# Reading a minibinder interface, mutation by mutation

A tryptophan sits on a loop beside a largely helical binding site on our target, a predicted pPIWI-associating nuclease domain-containing protein from Bacteria candidate phyla. The sequence shown may be just one of its domains.

Target: MSEYQRKLDELLQEVDPGLVEFRLGCWSAFRAKGYDYVGQASSSMRRLVTDVLVHIAPDDKVTNTDYFKNSPKAKTRKGEISWGARIFCATNYDKNKAEHLERLATGLLSAYGNLSAWDHTPLKLHDFVYGFFVAIEGYLLSLLSEVKKEK

Starting 83-residue minibinder: NKKIKKLKKLIKELIKKFKKDIKGNPKQVKKLEKVFDKVKKSKSKKKLEKLFMKIFSIVIEVDEKILEKHAFLILAIFLFIFS

The two are predicted to dock like this:
């Protein structure tokens, strides 16, 4: 296990031990290479980000922020609380930090949304999803490190 | 434009780091050098995307865990490609 992954699991454990188990489960499923393992593992990693954000920025805290009340980006098109709204809630005193973390999350969501476009390239889908997992874990480490500093 | 220039800089930096990580593997080092040259000449975001993904395939031929060494740089490149 890589050094950044050990540090990430320390931070995830502090948030909720089930998140560590979930992260390890995502990798286990991906490495097992069962039928449709790339799609299932990718969806699970996206859910990991959402679960972390829900833990550090639960709905009742998010809806009480000025960002949620005043921003057109506070909800998704489906009416759900956006990752951006949760990030601003979790970093409630540093706007620049929140905007940086939101831009990174937007890039990850866009990458996830483009997975089907990669099935017609010479690049192996496995290789792309491996890189995507590493990027997600880098994002979570960044996010949780910044949130911990605020405490 | 400025976005493409920054994307090229980040991808070239990633290639340099991976070349150091796999230096005992001359075939893959040469493959990364070819990709580096193609990145230098590229003016197209779509070509840079393909070259970025090709870097992963080359490194995985050696050891896929090497991808884990540069999580933040990989994250930054995903931002410029998909934002």
């Amino acid at each position: 296990m890589s050094e950044y992954q050990r540090k990430l699991d320390e931070l995830l454990q502090e948030v909720d031990p089930g998140l560590v188990e979930f992260r390890l489960g995502c990798w286990s499923a991906f490495r097992a290479k069962g039928y449709d393992y790339v799609g299932q593992a990718s969806s699970s990693m996206r859910r990991l980000v959402t679960d972390v954000l829900v833990h550090i920025a639960p709905d009742d805290k998010v809806t009480n922020t000025d960002y949620f009340k005043n921003s057109p980006k506070a909800k998704t098109r489906k009416g759900e609380i956006s990752w951006g709204a949760r990030i601003f809630c979790a970093t409630n005193y540093d706007k620049n930090k929140a905007e940086h973390l939101e831009r990174l999350a937007t890039g990850l969501l866009s990458a996830y949304g483009n997975l089907s476009a990669w099935d017609h390239t010479p690049l192996k889908l496995h290789d792309f999803v491996y890189g995507f997992f590493v990027a997600i874990e880098g994002y979570l480490l960044s996010l949780l490190s910044e949130v911990k500093k605020e405490k | 434009n400025k976005k493409i220039k920054k994307l090229k800089k980040l991808i070239k930096e990633l290639i340099k780091k991976f070349k150091k990580d796999i230096k005992g593997n001359p075939k893959q080092v040469k493959k990364l050098e070819k990709v580096f040259d193609k990145v230098k000449k590229s003016k197209s975001k779509k070509k840079l995307e393909k070259l970025f993904m090709k870097i992963f395939s080359i490194v995985i031929e050696v050891d896929e865990k090497i991808l884990e060494k540069h999580a933040f740089l990989i994250l930054a490149i995903f931002l410029f490609i998909f934002s």

All structures and binding effects here come from computation, not experiment. Each variant is compared with the parent sequence, the best design so far, and replaces it only if predicted to be better. Mutated residues are always the binder's, and lie in helices 3 (positions 49–56), 4 (64–68) and 5 (71–82).

## Glu64→Gln and Leu67→Phe

Problem: How does this pair look for predicted binding?

Solution: Very poor; it deteriorates sharply. In the parent, both residues rest against target Tyr130, and Glu64 hydrogen-bonds to target His126. The variant cannot be placed reliably, so its contacts are unknown.

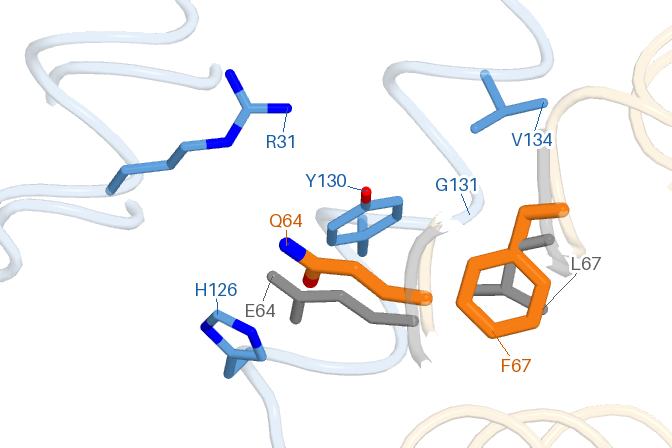
Glu64→Gln and Leu67→Phe overlaid on the parent's pose near target His126 and Tyr130, with old side chains gray, new ones orange and target residues blue. Each close-up shows one of several predicted models, with close polar atoms joined by dashes; the discussion ignores those that don't recur across predictions.

## Phe56→Tyr and Phe78→Ala

Problem: Should this variant bind worse than the parent?

Solution: Yes, far worse in the prediction, with no trustworthy pose. Phe56 lies over target Gly131, while Phe78 fills a hollow lined by target Ala111, Phe128, Gly131, Phe132 and Ala135. Alanine probably leaves that hollow empty, though the tyrosine may also cost something.

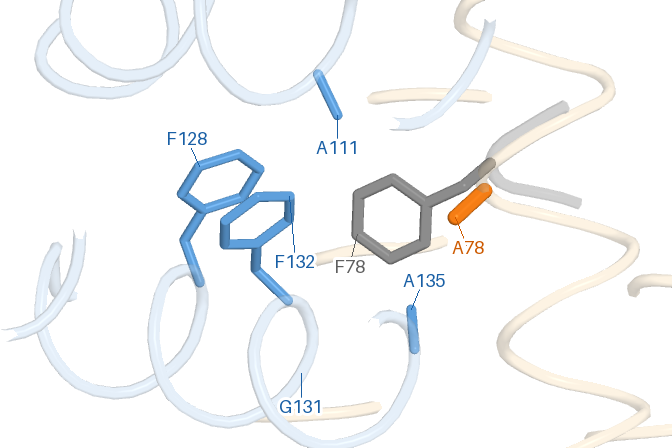
Phe78→Ala beside target Ala111, Phe128, Gly131, Phe132 and Ala135.

## Phe72→Tyr and Leu79→Lys

Problem: Do these mutations improve predicted binding?

Solution: No, it weakens, and the pose is uncertain. The parent's Phe72 covers target Gly138 and Leu141, and Leu79 meets target Arg103 and Leu104. Both mutations add polarity to greasy contacts, and lysine may also be repelled by Arg103.

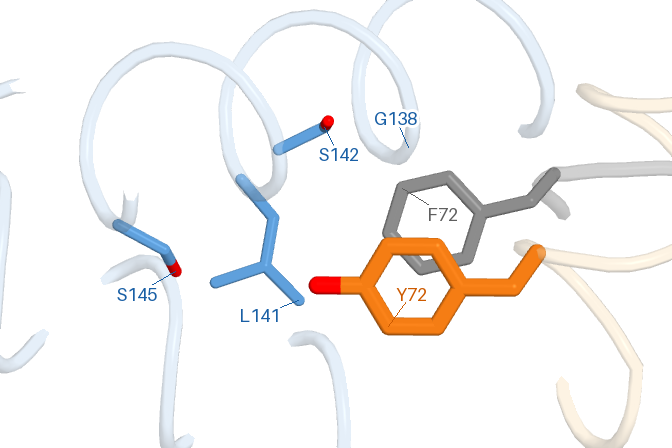
Phe72→Tyr near target Gly138, Leu141 and Ser142.

## Met53→Arg and Lys65→Asp

Problem: Which is predicted to bind more strongly, variant or parent?

Solution: The parent. Arg53 keeps methionine's contacts with target Trp118 and Phe128 but loses Leu123. Where Lys65 only grazes the target, Asp65 forms a salt bridge with its Arg31 and a hydrogen bond to its Tyr130. These attractive-looking contacts do not explain the decline.

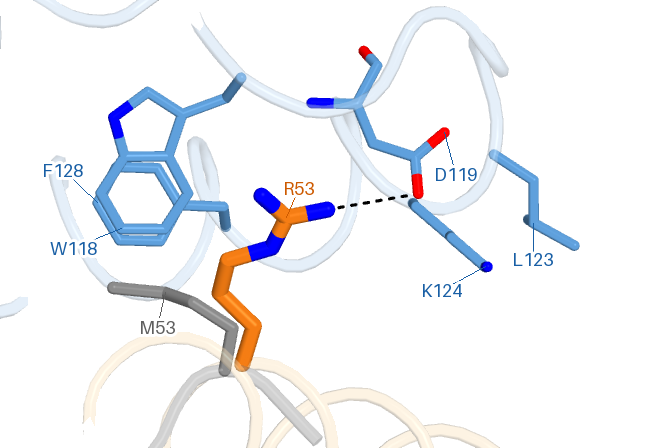
Met53→Arg near target Trp118, Leu123 and Phe128.

## Leu67→Tyr and Leu79→Phe

Problem: What is the outlook for binding with these two rings?

Solution: Poor; predicted binding falls, and no dependable pose emerges. The leucines sit against target Tyr130 and against target Arg103 and Leu104, respectively. Rings may be too bulky for either spot.

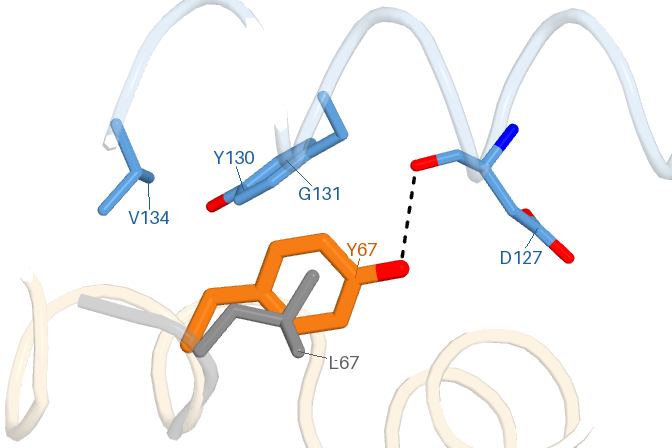
Leu67→Tyr near target Asp127, Tyr130 and Val134.

## Glu49→Asp and Lys50→Glu

Problem: Should we expect weaker binding from this pair?

Solution: No, about the same, so the parent stays. Asp49 settles against target Trp118, which Glu49 only brushes. Position 50 makes no lasting contact with either charge, which probably explains its tolerance.

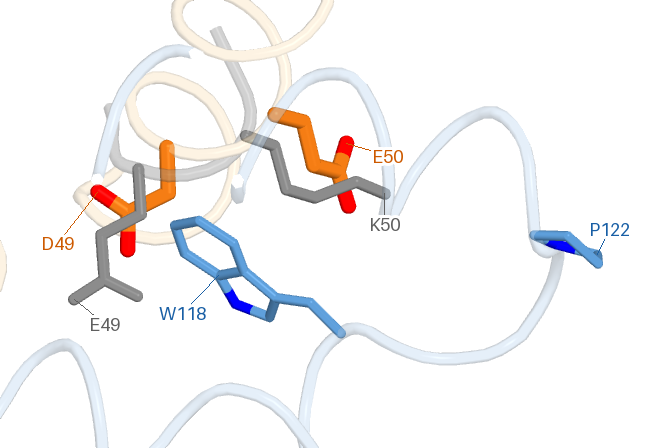
Glu49→Asp and Lys50→Glu near target Trp118 and Pro122.

## Met53→Lys and Leu79→Ala

Problem: Does this variant bind better in the model?

Solution: Yes, predicted binding rises greatly, and this becomes the parent sequence. Lys53 stays against target Trp118 and Phe128 but leaves Leu123. Ala79 keeps target Leu104 and leaves Arg103, while binder Glu64 loses its hydrogen bond to His126.

Contacts alone do not explain the gain. Lysine can lay its carbon chain along aromatic rings, and alanine may let helix 5 seat more comfortably, but neither is tested alone.

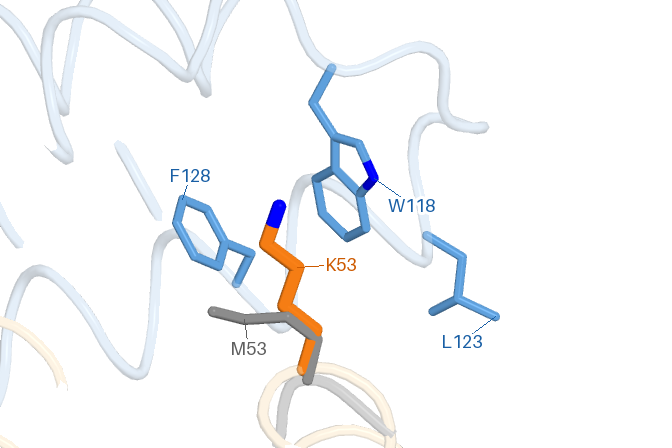
Met53→Lys beside target Trp118, Leu123 and Phe128.

## Phe56→Leu and Ala71→Pro

Problem: Ranked against the new parent, which has the stronger predicted binding?

Solution: The variant appears stronger, and both mutations are carried forward. In this parent Phe56 touches target Asp127, Phe128 and Gly131; leucine keeps only Phe128. Pro71, like alanine, meets target Tyr4. Proline often suits the start of a helix and may steady helix 5, or the smaller leucine may fit better.

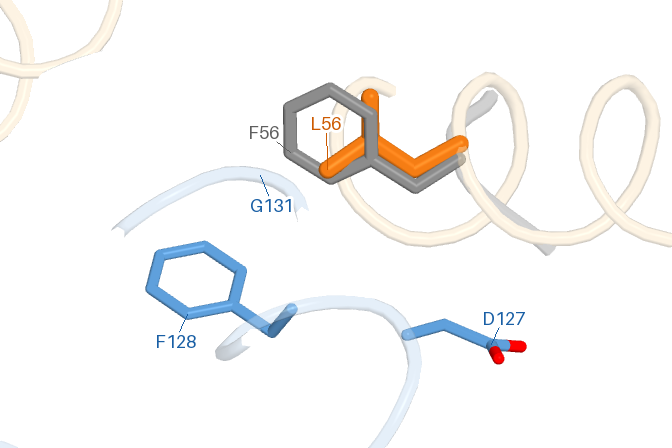
Phe56→Leu beside target Asp127, Phe128 and Gly131.

## Glu68→Asp and Leu75→Ala

Problem: How do these shorter side chains look for binding?

Solution: Unremarkable, with predicted binding unchanged. Asp68 preserves the hydrogen bonds to target Ser2 and Tyr130. Ala75 keeps target Ala135 but loses Leu104, Leu108 and Tyr139. New contacts may compensate: binder Ile74 meets Val134 and Ala135, and binder Glu64 forms a salt bridge with Arg31.

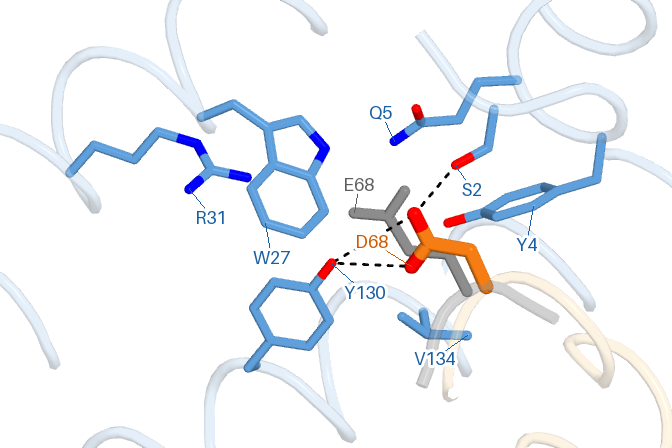
Glu68→Asp among target Ser2, Tyr4, Arg31 and Tyr130.

## Lys53→Met and Phe78→Leu

Problem: Is this variant expected to bind worse than the parent?

Solution: No, about the same. Met53 touches target Trp118 and Phe128, as lysine does. Leu78 retains only Phe128 from the hollow, while binder Ile74 moves onto target Gly131. Unless the mutations offset each other, lysine is not essential at 53 and a medium hydrophobic residue suffices at 78.

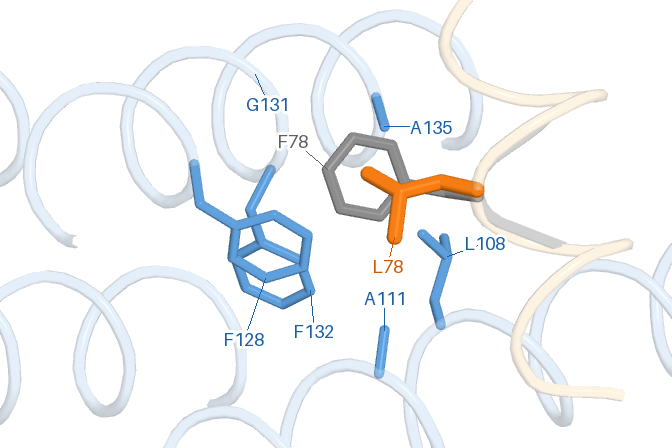
Phe78→Leu near target Ala111, Phe128, Phe132 and Ala135.

## Phe72→His and Phe82→Thr

Problem: Does this pair strengthen predicted binding?

Solution: No, it gets worse. His72 keeps target Gly138 and Leu141 and adds hydrogen bonds to Ser142 and the Gly138 backbone. Thr82 keeps target Ser110 and Ala111 but loses Asn114, Trp118, Phe128 and a backbone hydrogen bond to Ser110. The new polar bonds may not repay the lost packing.

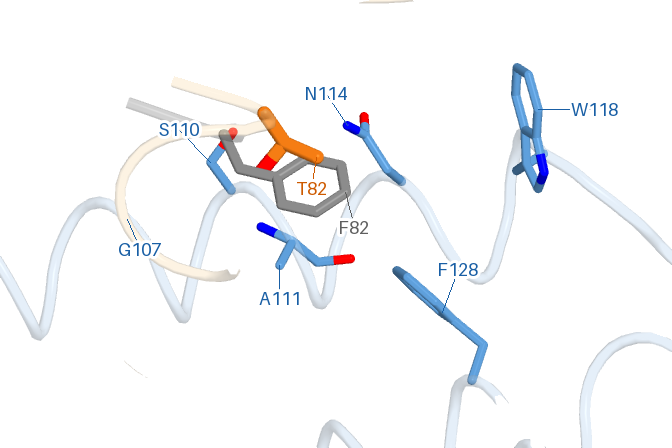
Phe82→Thr near target Ser110, Ala111, Asn114, Trp118 and Phe128.

## Glu68→Gln and Ala79→Val

Problem: Which does the prediction favor, this variant or the parent?

Solution: Neither; they look equivalent. Gln68 loses the hydrogen bond to target Ser2 but keeps the one to Tyr130, suggesting that a negative charge is optional. Val79 touches target Leu104 as alanine does, though binder Leu75 slips off Leu104 and binder Phe82 off Trp118.

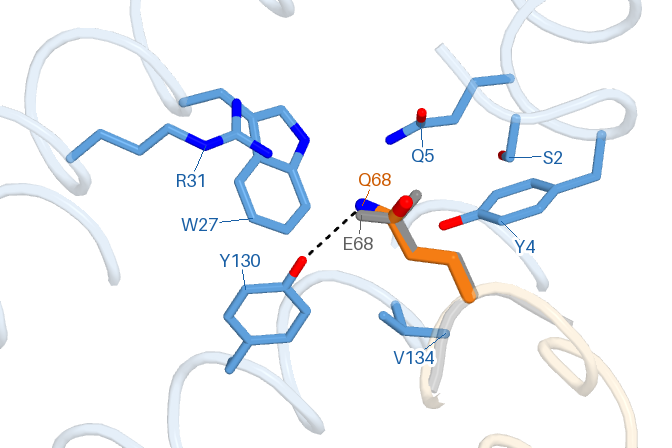
Glu68→Gln among target Ser2, Tyr4 and Tyr130.

## Glu68→Arg and Phe82→Met

Problem: How does predicted binding fare with this pair?

Solution: Poorly; it deteriorates. Arg68 still hydrogen-bonds to target Tyr130, but loses the bond to Ser2 and brings positive charge close to target Arg31. Met82 holds target Ser110, Ala111 and Trp118, losing Asn114, Phe128 and the backbone hydrogen bond. Repulsion, thinner packing or both could be responsible.

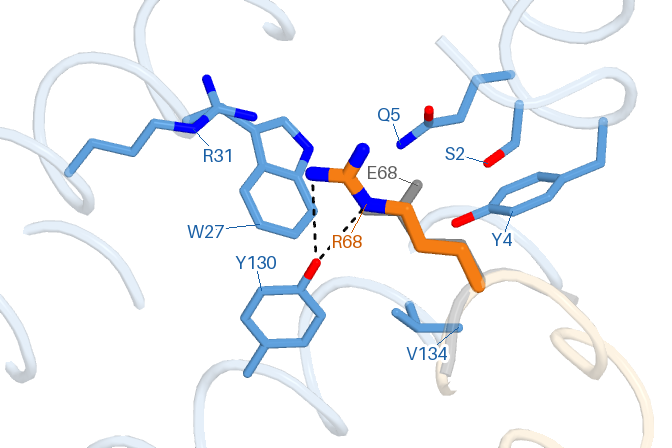
Glu68→Arg near target Tyr4, Gln5, Arg31 and Tyr130.

## Glu49→Ile and Glu64→Trp

Problem: Should replacing these glutamates weaken binding?

Solution: Yes, the variant is predicted to be worse. Ile49 loses a faint touch on target Trp118, and Trp64 rests on target Tyr130 just as glutamate does. The contacts reveal little, but two charged residues become hydrophobic without gaining partners, which may be costly.

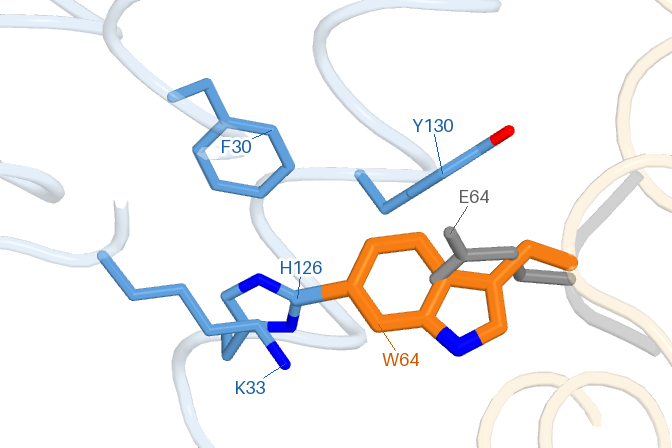
Glu64→Trp near target Phe30, His126 and Tyr130.

## Phe52→His and Ile74→Ala

Problem: Does modelled binding go up with these mutations?

Solution: No, it stays about the same. His52 gives up phenylalanine's contact with target Phe128. Ala74 sits against target Ala135, which isoleucine only skims. Binder residues 68, 75 and 82 each shed a contact, so the interface seems to tolerate some rearrangement.

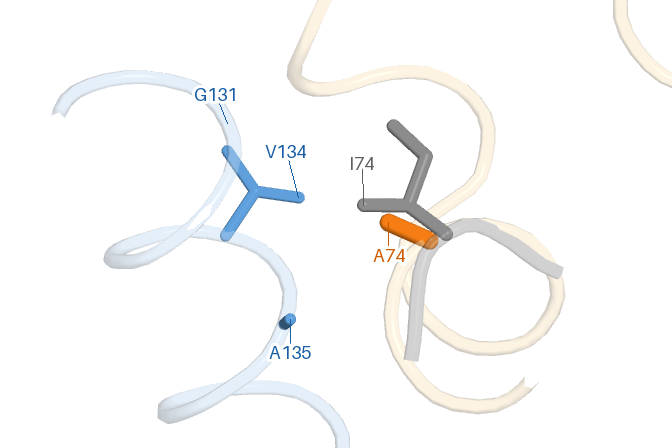
Ile74→Ala beside target Gly131, Val134 and Ala135.

## Glu49→Asp and Leu75→Tyr

Problem: Is variant or parent expected to bind more tightly?

Solution: The parent, by a wide margin. Asp49 makes no stable contact here. Tyr75 leaves target Leu108, reaches Gly138 and hydrogen-bonds to Ser142. Asp49 appears harmless in an earlier variant, so tyrosine is the likelier cause, perhaps being too large to sit where leucine does.

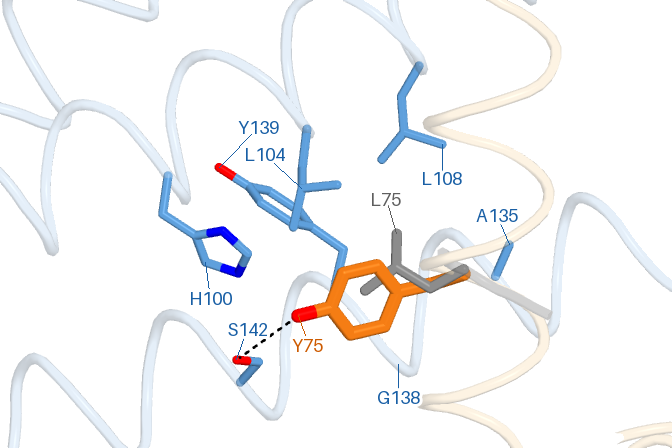
Leu75→Tyr among target Leu104, Leu108, Tyr139 and Ser142.

## Phe78→Trp and Phe82→Leu

Problem: What are the prospects for binding with this pair?

Solution: Very poor; predicted binding drops steeply. Trp78 keeps target Phe128 and Ala135 and reaches Trp118, but loses Ala111, Gly131 and Phe132, suggesting that it does not fit the hollow. Leu82 touches only target Gly107 and Ala111. Either mutation could account for the loss.

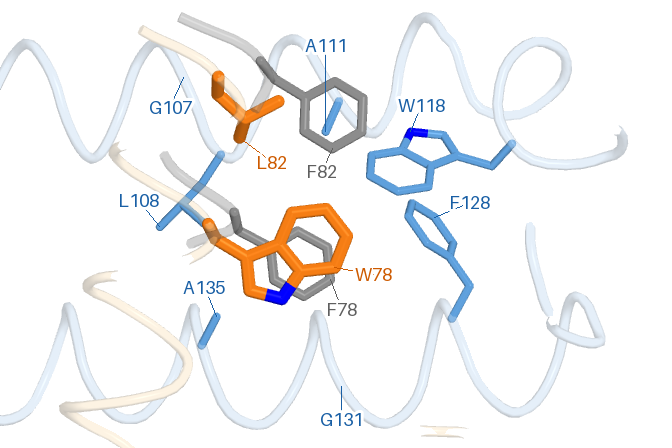
Phe78→Trp and Phe82→Leu near target Ala111, Trp118, Phe128 and Ala135.

## Leu56→Ala and Glu68→Ala

Problem: Should these alanines bind worse than the parent?

Solution: Yes, far worse by prediction. Ala56 no longer reaches target Phe128. Ala68 still touches target Tyr4 but cannot hydrogen-bond to Ser2 or Tyr130. Both losses may contribute, and extra packing by binder Ile74 does not rescue the variant.

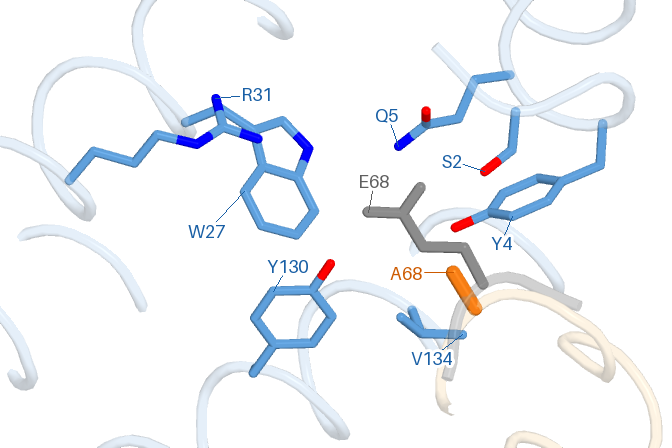
Glu68→Ala near target Ser2, Tyr4 and Tyr130.

## What this target wants from a binder

The best design carries Met53→Lys, Phe56→Leu, Ala71→Pro and Leu79→Ala. It is predicted to bind far better than the start, with a confidently modelled interface.

Final design: NKKIKKLKKLIKELIKKFKKDIKGNPKQVKKLEKVFDKVKKSKSKKKLEKLFKKILSIVIEVDEKILEKHPFLILAIFAFIFS

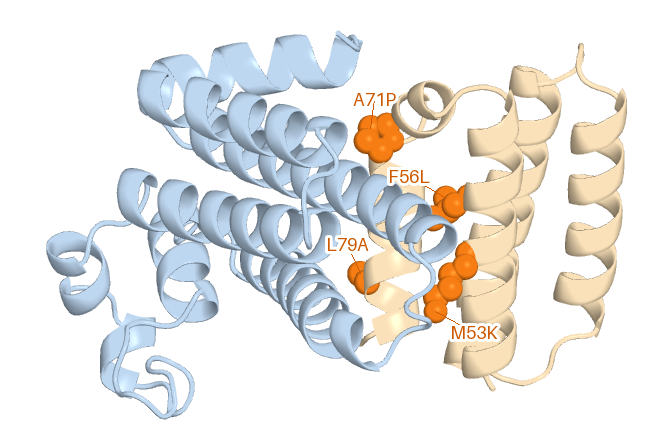
The final complex, with the target pale blue, the binder pale orange and side chains that differ from the start as orange spheres.

Mutations come in pairs, so preferences at single positions are inferences. On binder helix 5, the predictions favor well-sized hydrophobic residues: phenylalanine or leucine at 78 by target Phe128, Phe82 between target Ser110 and Trp118, and Phe72 over target Gly138 and Leu141. Position 75 takes leucine or alanine, 79 something small, and 71 proline against target Tyr4.

On helix 3, they favor lysine or methionine at 53 against target Trp118 and Phe128, with Leu56 alongside. The untested binder residues Ser57 and Ile60 hold target Asp127. On helix 4, they favor Glu64 and Leu67 against target Tyr130, with glutamate, aspartate or glutamine at 68 to hydrogen-bond to it.

The predictions argue against rings at 64, 67 and 79, tyrosine at 75, tryptophan at 78, alanine at 56, 68 or 78, and arginine at 68 near target Arg31. They also favor keeping the phenylalanines at 72 and 82, and caution against trading a snug fit for extra hydrogen bonds.